# Fitting an antibody around a tryptophan on PPT2

A tryptophan on a helix of human lysosomal thioesterase PPT2 was the meeting point for both chains of a designed antibody Fv. Around it lay a hydrophobic patch bordered by charged and polar residues. The structures and binding outcomes described here all came from computational prediction, and none was measured.

PPT2 sequence: SYKPVIVVHGLFDSSYSFRHLLEYINETHPGTVVTVLDLFDGRESLRPLWEQVQGFREAVVPIMAKAPQGVHLICYSQGGLVCRALLSVMDDHNVDSFISLSSPQMGQYGDTDYLKWLFPTSMRSNLYRICYSPWGQEFSICNYWHDPHHDDLYLNASSFLALINGERDHPNATVWRKNFLRVGHLVLIGGPDDGVITPWQSSFFGFYDANETVLEMEEQLVYLRDSFGLKTLLARGAIVRCPMAGISHTAWHSNRTLYETCIEPWLS

Starting antibody: VH: QVQLVQSGAEVKKPGSSVKVSCKASGGTFSSYAISWVRQAPGQGLEYLGYIIPIFGTANYNEKFKGRVTITADKSTSTAYMELSSLRSEDTAVYYCARVDYDSSEYYPFDPWGQGTMVTVSS VL: DVVMTQSPLSLPVTLGQPASISCRSSQSLVYDDGNTYLNWFQQRPGQSPRRLIYKVSNRDSGVPDRFSGSGSGTDFTLKISRVEAEDVGVYYCMQGTHWPYTFGQGTKLEIK

In silico complex, binder last:
């Protein structure tokens, strides 16, 4: 009776992390088929994001084929970028709700090294030197690293984010926009106490200007130019923003209040 | 000044494995890449792969995929290259080399380690 | 894989005379960021390779100014304006634009 749900995990993550989310879905939407994709687990999540998109595409095709009424995507952290690119490259996807769970949609400019206390600030100011190089772009974190103090390097060297955002020309950009616009709802989830996504507003398509002042989605060039369909989706009433304070990065999929408020209403 | 010191020469039988170490001193180990390159006797240079220690994973030349494993231990500033299922044609000097950068600049392969001779013979 | 072809493979040169080594790639080495990641290395007998030139024409610190690099796209050249005895060794070009990164075959420079 309910549409199937496909779950895509994030950096250094695996399918096991979503056991609580599965319990919540079972309680509120009994009989729902939920598939948590176990591709690119752990260190494999550092593979180039385009490689990950291809692998996830192959996995979702049979699931979507068995559900002609549509499916929902719940995509966590880095997984939200994989899912957005997936929706752009698939001209025949049948996704109703795309639920982006604390994902760095406009990029990341914070310590992502999970070394946390050891190299917090010096890493983010220096990572552009690694990431905006051919050898750095072979790793997923660099595919969406977005240093606001080196925007020229980002625009020229990003092999993923600058392309799927339409910030750099690509022959498929028009087709990608058309495909992405087939989604029924874009549900954006995140919050100020996440602690990893930097700025946390990246989960809502906000990001830093050159002075590290956060510009909201509606102030971004990609929105104003409608590069991949955000302005169109907003005008349709298809964008749902669900911010929630008090949730750390690893807790988004294990918080019942978050599920009931932000996710449950969109799992028709 | 960054220095790379490699482990000593090894003699191995076909079918076995070898693990060569590359210890870095100076600089910030986690913030630059360590590449592995080999040179068979009288031959040119061949690139095996590299690791960026902050990410903890490596990128491999497909020619060696499945036989080579490149790792790093940030606590000891040491990178490792392990080659399995050794064959006689794997006899070579194995070098590690740093890929350095400054701002938006690419500074390849400076310095190189001293090399580690691996001899594969029955 | 990008094939890097050096010419000549053997280069006997009289002391004090110029030397020129060609390197050709099977694909353009211009990366999406506009940079060309073409490098030159020198390997003296019995030693590890040494970086000479990076990004086509940038001479490394401590490399004599008689060494120069030039070229674009797929065609590159290393020149030594006046060969000295210490220049004996094998010279390699290497591309860092396209994974997997690859080296030329080497050019052995010898004094006649």
């Amino acid at each position: 009776s309910y549409k199937p749900v496909i779950v895509v995990h994030g950096l250094f993550d695996s399918s096991y992390s979503f056991r609580h989310l599965l319990e919540y879905i079972n309680e509120t939407h009994p009989g729902t088929v939920v598939t948590v994709l176990d591709l690119f687990d752990g260190r494999e999540s550092l593979r180039p994001l385009w490689e990950q998109v291809q692998g996830f595409r192959e996995a979702v095709v049979p699931i979507m084929a068995k559900a002609p009424q549509g499916v929902h995507l719940i995509c966590y952290s880095q997984g939200g970028l994989v899912c957005r690119a997936l929706l752009s490259v698939m001209d025949d996807h049948n996704v109703d709700s795309f639920i982006s769970l604390s994902s760095p949609q406009m990029g990341q400019y914070g310590d992502t090294d999970y070394l946390k206390w050891l190299f917090p600030t010096s890493m983010r100011s220096n990572l552009y030197r690694i990431c905006y190089s051919p050898w750095g772009q072979e790793f997923s974190i660099c595919n969406y690293w977005h240093d606001p103090h080196h925007d020229d390097l980002y625009l020229n060297a990003s092999s993923f984010l600058a392309l799927i955002n339409g910030e750099r020309d690509h022959p498929n950009a028009t087709v990608w926009r058309k495909n992405f616009l087939r989604v029924g709802h874009l549900v954006l989830i995140g919050g100020p106490d996440d602690g990893v996504i930097t700025p946390w507003q990246s989960s809502f398509f906000g990001f830093y200007d050159a002075n590290e002042t956060v510009l909201e989605m509606e102030e971004q060039l990609v929105y104003l130019r409608d590069s991949f369909g955000l302005k169109t989706l907003l005008a349709r009433g298809a964008i749902v923003r669900c911010p929630m304070a008090g949730i750390s990065h690893t807790a988004w999929h294990s918080n019942r209040t978050l599920y009931e408020t932000c996710i449950e209403p969109w799992l028709s | 000044q960054v220095q790379l010191v490699q482990s000593g020469a090894e003699v191995k039988k076909p079918g076995s494995s070898v693990k060569v170490s590359c210890k870095a001193s100076g600089g910030t180990f986690s913030s630059y890449a360590i590449s592995w390159v080999r040179q068979a006797p009288g031959q040119g240079l061949e690139y095996l792969g590299y690791i960026i220690p902050i990410f903890g994973t490596a990128n491999y030349n497909e020619k060696f995929k499945g036989r080579v494993t490149i790792t790093a231990d940030k606590s000891t500033s040491t990178a490792y290259m392990e080659l399995s299922s050794l064959r006689s044609e794997d006899t070579a000097v194995y070098y590690c080399a740093r890929v350095d950068y400054d701002s938006s600049e690419y500074y390849p392969f400076d310095p190189w380690g001293q090399g580690t001779m691996v001899t594969v013979s029955s | 894989d990008v094939v890097m072809t050096q010419s000549p493979l053997s280069l006997p040169v009289t002391l004090g005379q110029p030397a020129s080594i060609s390197c050709r790639s099977s694909q353009s080495l211009v990366y999406d960021d506009g940079n060309t990641y073409l490098n030159w290395f020198q390997q003296r007998p019995g030693q590890s390779p040494r970086r000479l030139i990076y990004k086509v024409s940038n001479r490394d610190s401590g490399v004599p100014d008689r060494f120069s690099g030039s070229g674009s796209g797929t065609d590159f050249t290393l020149k030594i304006s006046r060969v000295e005895a210490e220049d004996v060794g094998v010279y390699y070009c290497m591309q860092g634009t396209h994974w997997p990164y690859t080296f030329g075959q080497g050019t052995k420079l010898e004094i006649k």

Numbering runs sequentially along each chain and follows no antibody scheme. Antibody residues are marked heavy-chain or light-chain, and the rest belong to PPT2.

That tryptophan, W135, initially met heavy-chain Y50, heavy-chain V99 and light-chain Y101. CDR-H2 covered the target's I130, F139, I141 and C142, while CDR-L1 reached P134, N156 and R168. Each mutant was built on the current lead, the best design up to that point, and compared with it.

## The CDR-H3 and CDR-L3 loops

Heavy-chain F109M, in CDR-H3, was predicted to leave binding about the same. Neither side chain made a lasting contact with PPT2. Elsewhere, heavy-chain Y47 gained contact with W135 and heavy-chain Y101 lost it with R129. The replacement was dropped.

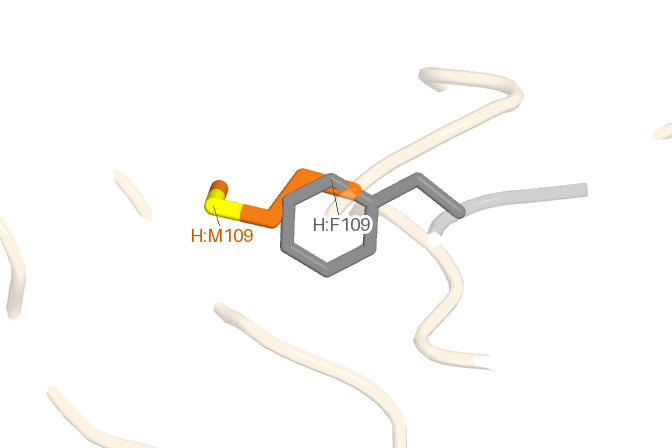
Heavy-chain F109M, with the old side chain in gray and the new in orange; target residues, blue in close-ups, are too distant to appear. The close-ups each come from a single predicted structure, whose polar contacts are dashed; the text counts only contacts that most of the models share.

Heavy-chain Y106M/light-chain T97E was predicted to weaken binding greatly and was discarded. The CDR-H3 tyrosine had lacked a stable partner, and the CDR-L3 threonine had only grazed P134. The mutant could not be placed reliably on the target, so contacts could neither explain the loss nor assign it to one replacement.

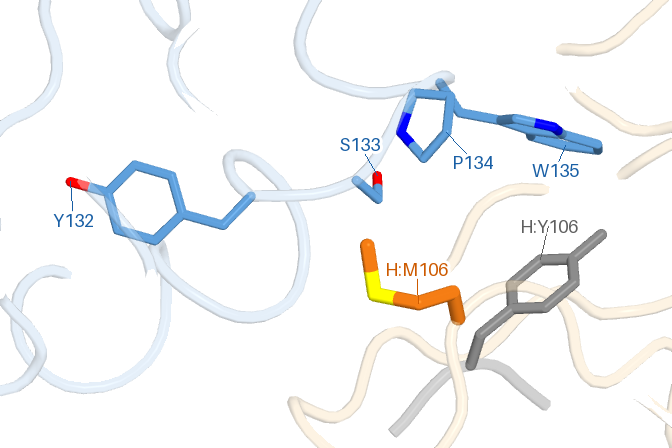
Heavy-chain Y106M with target Y132, S133, P134 and W135.

Light-chain T97R was expected to have little effect on affinity. The arginine found no consistent partner, and light-chain Y31 lost contact with P134, while heavy-chain Y47 gained a hydrogen bond to W135. The starting antibody remained the current lead.

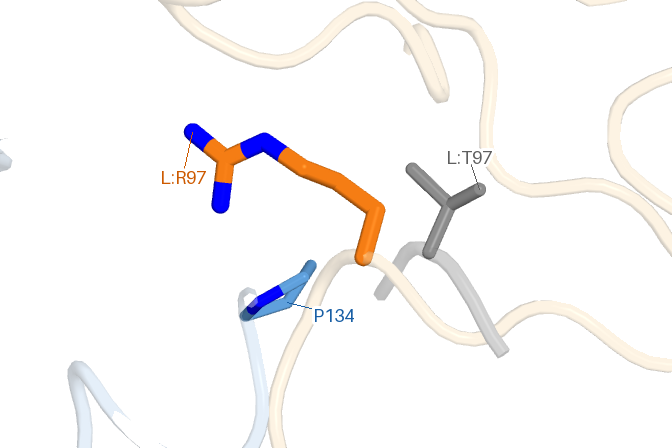
Light-chain T97R beside target P134.

## CDR-L1 and the polar rim

Light-chain D32S was predicted to boost binding by a large margin. The aspartate had formed a salt bridge with R168, whereas the serine hydrogen-bonded to the backbone of N156. Neighbouring light-chain D33 added a backbone-to-backbone hydrogen bond with N156, and light-chain W99 settled against E138.

An exposed salt bridge can be worth little, because water already solvates both charges well. The small, neutral serine probably let the loop sit more closely against the target backbone. This mutant became the current lead.

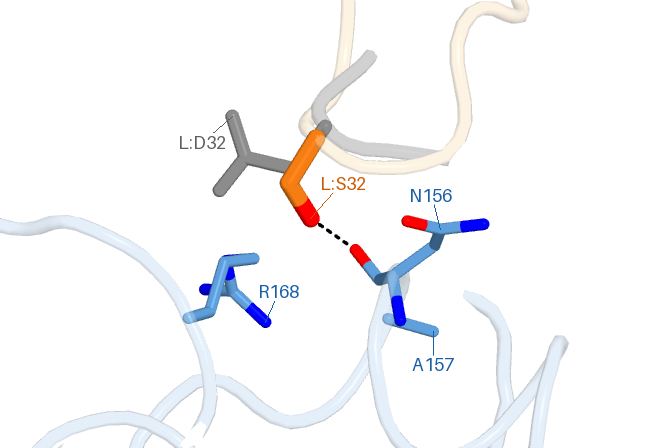
Light-chain D32S with target N156, A157 and R168.

## Around P134 and W135

Heavy-chain Y101F, in CDR-H3, made no clear difference to predicted binding. The tyrosine had rested against I130 and W135. Phenylalanine, the same ring without the hydroxyl, also reached R129 and S133, but the wider contact brought no evident benefit and the replacement was set aside.

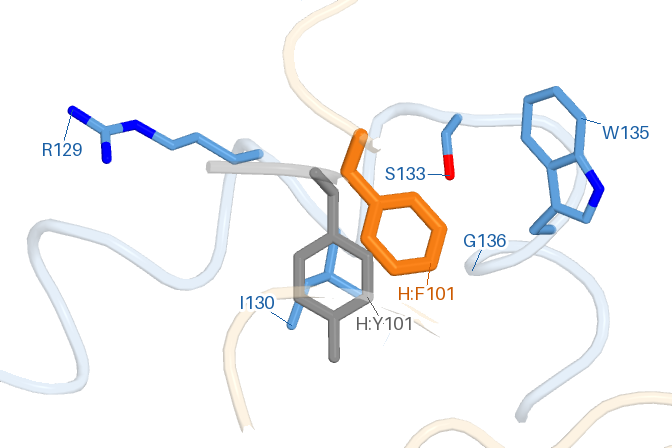
Heavy-chain Y101F among target R129, I130, S133 and W135.

Light-chain Y31W/Y101R was predicted to strengthen binding. In CDR-L1, the tyrosine had touched only P134, while the larger tryptophan spread across Y132, S133, P134, Q137 and A157. In CDR-L3, the arginine kept the old tyrosine's contact with W135 and added a salt bridge to E138. Heavy-chain Y50 also hydrogen-bonded to E138, although light-chain D33 let go of N156.

Arginine plausibly suited this spot because it can lie along an aromatic ring while offering its charge to a nearby acid. Neither replacement was tested alone, so the credit belonged to the pair, and both were carried forward.

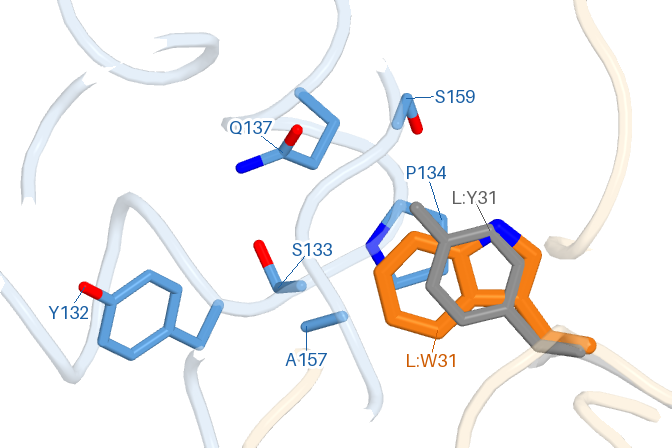
Light-chain Y31W with target Y132, S133, P134, Q137 and A157.

With heavy-chain Y101F/S103E, affinity was expected to stay about level. The phenylalanine touched R129, I130, S133 and W135, where the tyrosine now met only W135. The glutamate, like the serine before it, merely brushed L153. The pair was not kept.

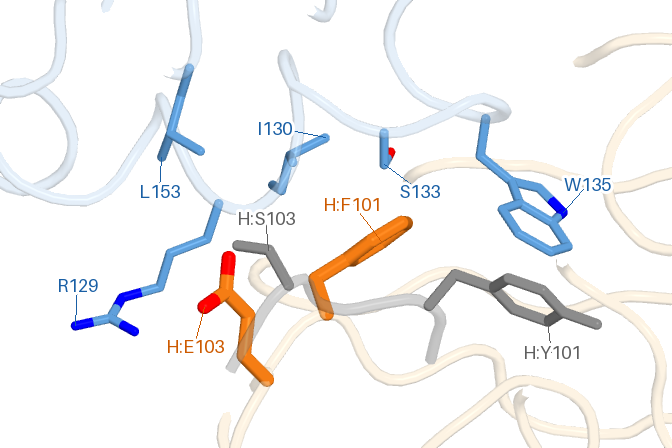
Heavy-chain Y101F/S103E with target R129, I130, S133, W135 and L153, the old antibody overlaid on the new pose.

## CDR-L1 beside N156 and R168

Light-chain S32R was predicted to diminish binding. The arginine lay against N156, A157 and S159 and hydrogen-bonded to the backbone of A157. However, it gave up the serine's bond to N156 and brought a positive charge close to R168. Those costs may have outweighed the extra packing, and the serine stayed.

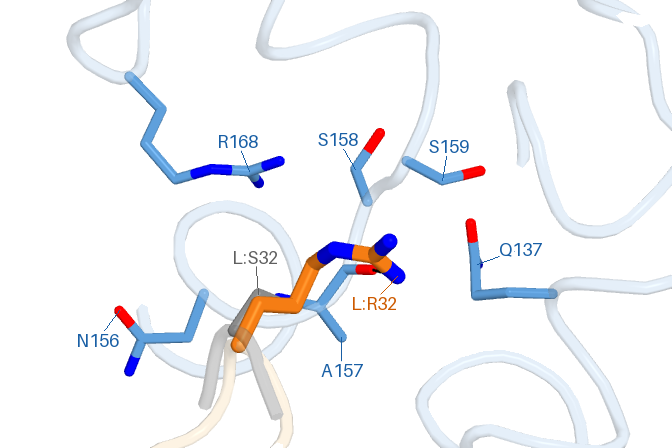
Light-chain S32R with target N156, A157, S159 and R168.

## The heavy-chain loops and their light-chain neighbours

Heavy-chain Y101F, now made alone on the lead carrying light-chain Y31W/D32S/Y101R, was expected to enhance affinity slightly. Contact again widened from W135 to include R129, I130 and S133. Nearby, heavy-chain D102 gained a backbone hydrogen bond to R129, and heavy-chain Y106 met P134 and hydrogen-bonded to W135.

A less polar ring may have fitted this surface better, although its two neutral showings suggested a marginal benefit that depended on context. The mutant became the current lead.

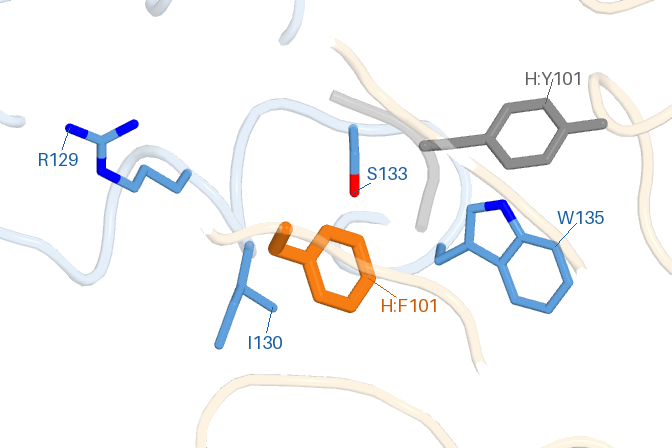
Heavy-chain Y101F with target R129, I130, S133 and W135, the old antibody overlaid on the new pose.

Heavy-chain T57A/Y106S was predicted to neither strengthen nor weaken binding appreciably. In CDR-H2, the alanine kept the threonine's contact with F139 but lost L46. In CDR-H3, the serine preserved a hydrogen bond to W135 without the ring's packing against P134 and W135. New contacts from heavy-chain S104 to Y132 and L153 may have compensated. Neither replacement was adopted.

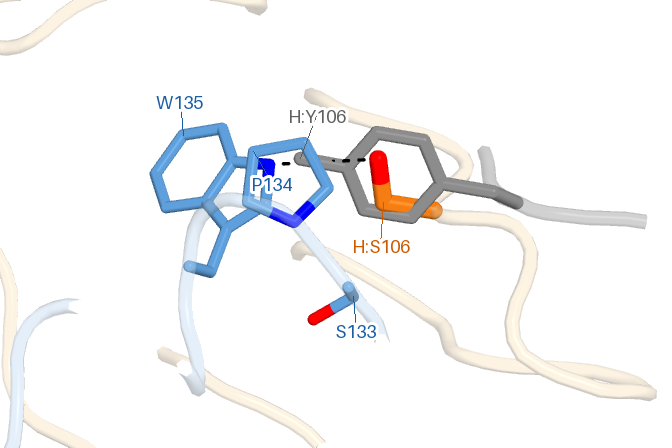
Heavy-chain Y106S with target S133, P134 and W135.

Heavy-chain F109M/light-chain S32R left predicted binding essentially unchanged. The phenylalanine had by now come to rest against W135, a contact the methionine lost. The arginine again traded the hydrogen bond with N156 for one with A157 and sat near R168. The contacts did not explain why this pair was tolerated when the arginine alone had fared worse on the previous lead. The current lead stood.

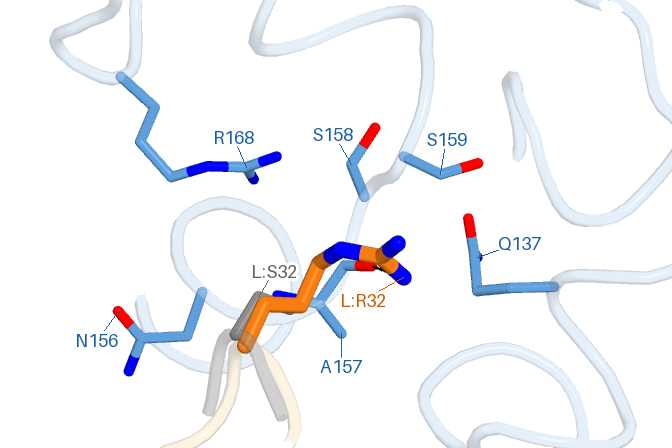
Light-chain S32R near target Q137, N156, A157 and R168.

Light-chain T97F was expected to hold affinity roughly steady. The threonine had skimmed P134, and the much larger ring only skimmed P134 and E138. Heavy-chain F55 gained contacts with Y114 and L115, while heavy-chain Y106 lost its contact with P134 and its hydrogen bond to W135. The threonine was retained.

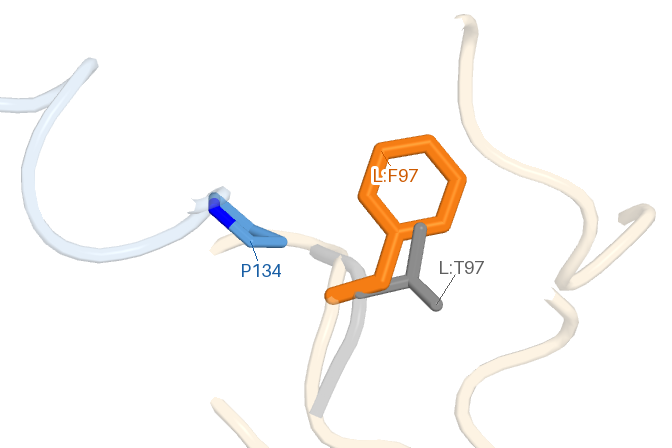
Light-chain T97F beside target P134.

For heavy-chain S103E/Y106S, the prediction was again for similar binding. The glutamate made only the faint contact with R129 that its predecessor had, and the new serine kept a hydrogen bond to W135 while giving up the tyrosine's packing. This suggested that the ring was dispensable, but the pair was not carried forward.

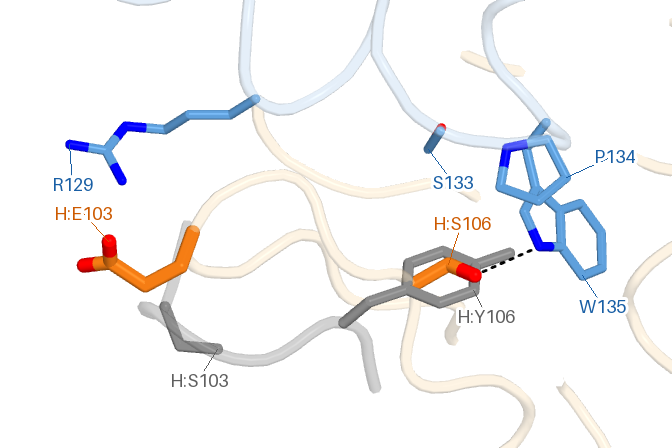
Heavy-chain S103E/Y106S with target R129, S133, P134 and W135.

Heavy-chain T57A/light-chain S32R was predicted to bind about as well as the current lead. This time the alanine preserved contact with both L46 and F139. The arginine swapped the serine's bond to N156 for its familiar position along N156, A157 and S159, still close to R168. Neither replacement was kept.

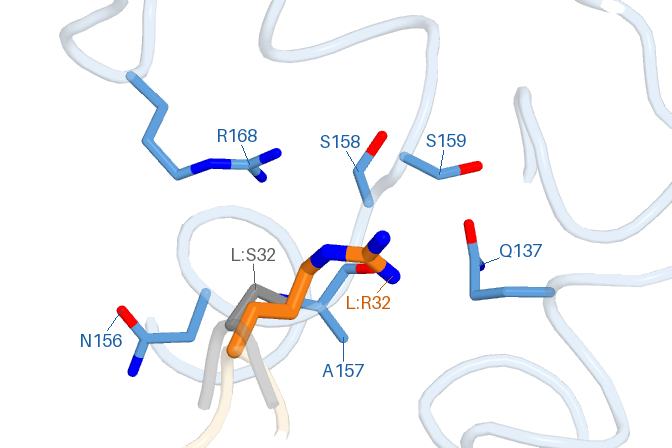
Light-chain S32R alongside target N156, A157, S159 and R168.

## The whole interface

The best design overall combined light-chain Y31W/D32S/Y101R with heavy-chain Y101F. It was predicted to bind far more strongly than the starting antibody, and its interface was modelled with confidence.

Final antibody: VH: QVQLVQSGAEVKKPGSSVKVSCKASGGTFSSYAISWVRQAPGQGLEYLGYIIPIFGTANYNEKFKGRVTITADKSTSTAYMELSSLRSEDTAVYYCARVDFDSSEYYPFDPWGQGTMVTVSS VL: DVVMTQSPLSLPVTLGQPASISCRSSQSLVWSDGNTYLNWFQQRPGQSPRRLIYKVSNRDSGVPDRFSGSGSGTDFTLKISRVEAEDVGVYYCMQGTHWPRTFGQGTKLEIK

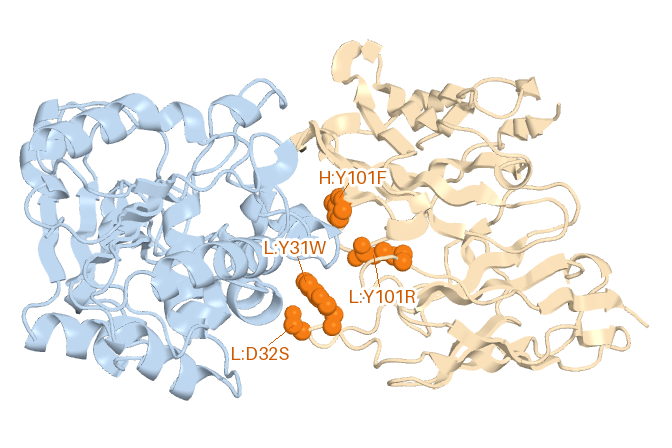
The final complex, with PPT2 in pale blue, the antibody in pale orange and the side chains that differ from the start as orange spheres.

The predictions favored an aromatic and hydrophobic enclosure for W135, supplied by heavy-chain Y47, Y50, V99, F101, Y106 and F109. Beside it, heavy-chain I52 and F55 covered the patch around the target's I130 and F139, though neither was ever varied. At heavy-chain position 101, phenylalanine had at most a slight edge over tyrosine.

The clearest predicted preference was for a small, neutral hydrogen-bonding residue at light-chain position 32, facing the backbone of N156. Also favored, as a pair, were a broad aromatic ring at light-chain position 31 over P134 and an arginine at light-chain position 101 reaching both W135 and E138.

The predictions argued against charge at light-chain position 32, where aspartate fared far worse than serine despite its salt bridge, and arginine was at best neutral in combination. They also disfavored pairing heavy-chain Y106M with light-chain T97E. Extra bulk at light-chain position 97, which hardly reached the target, offered no predicted gain.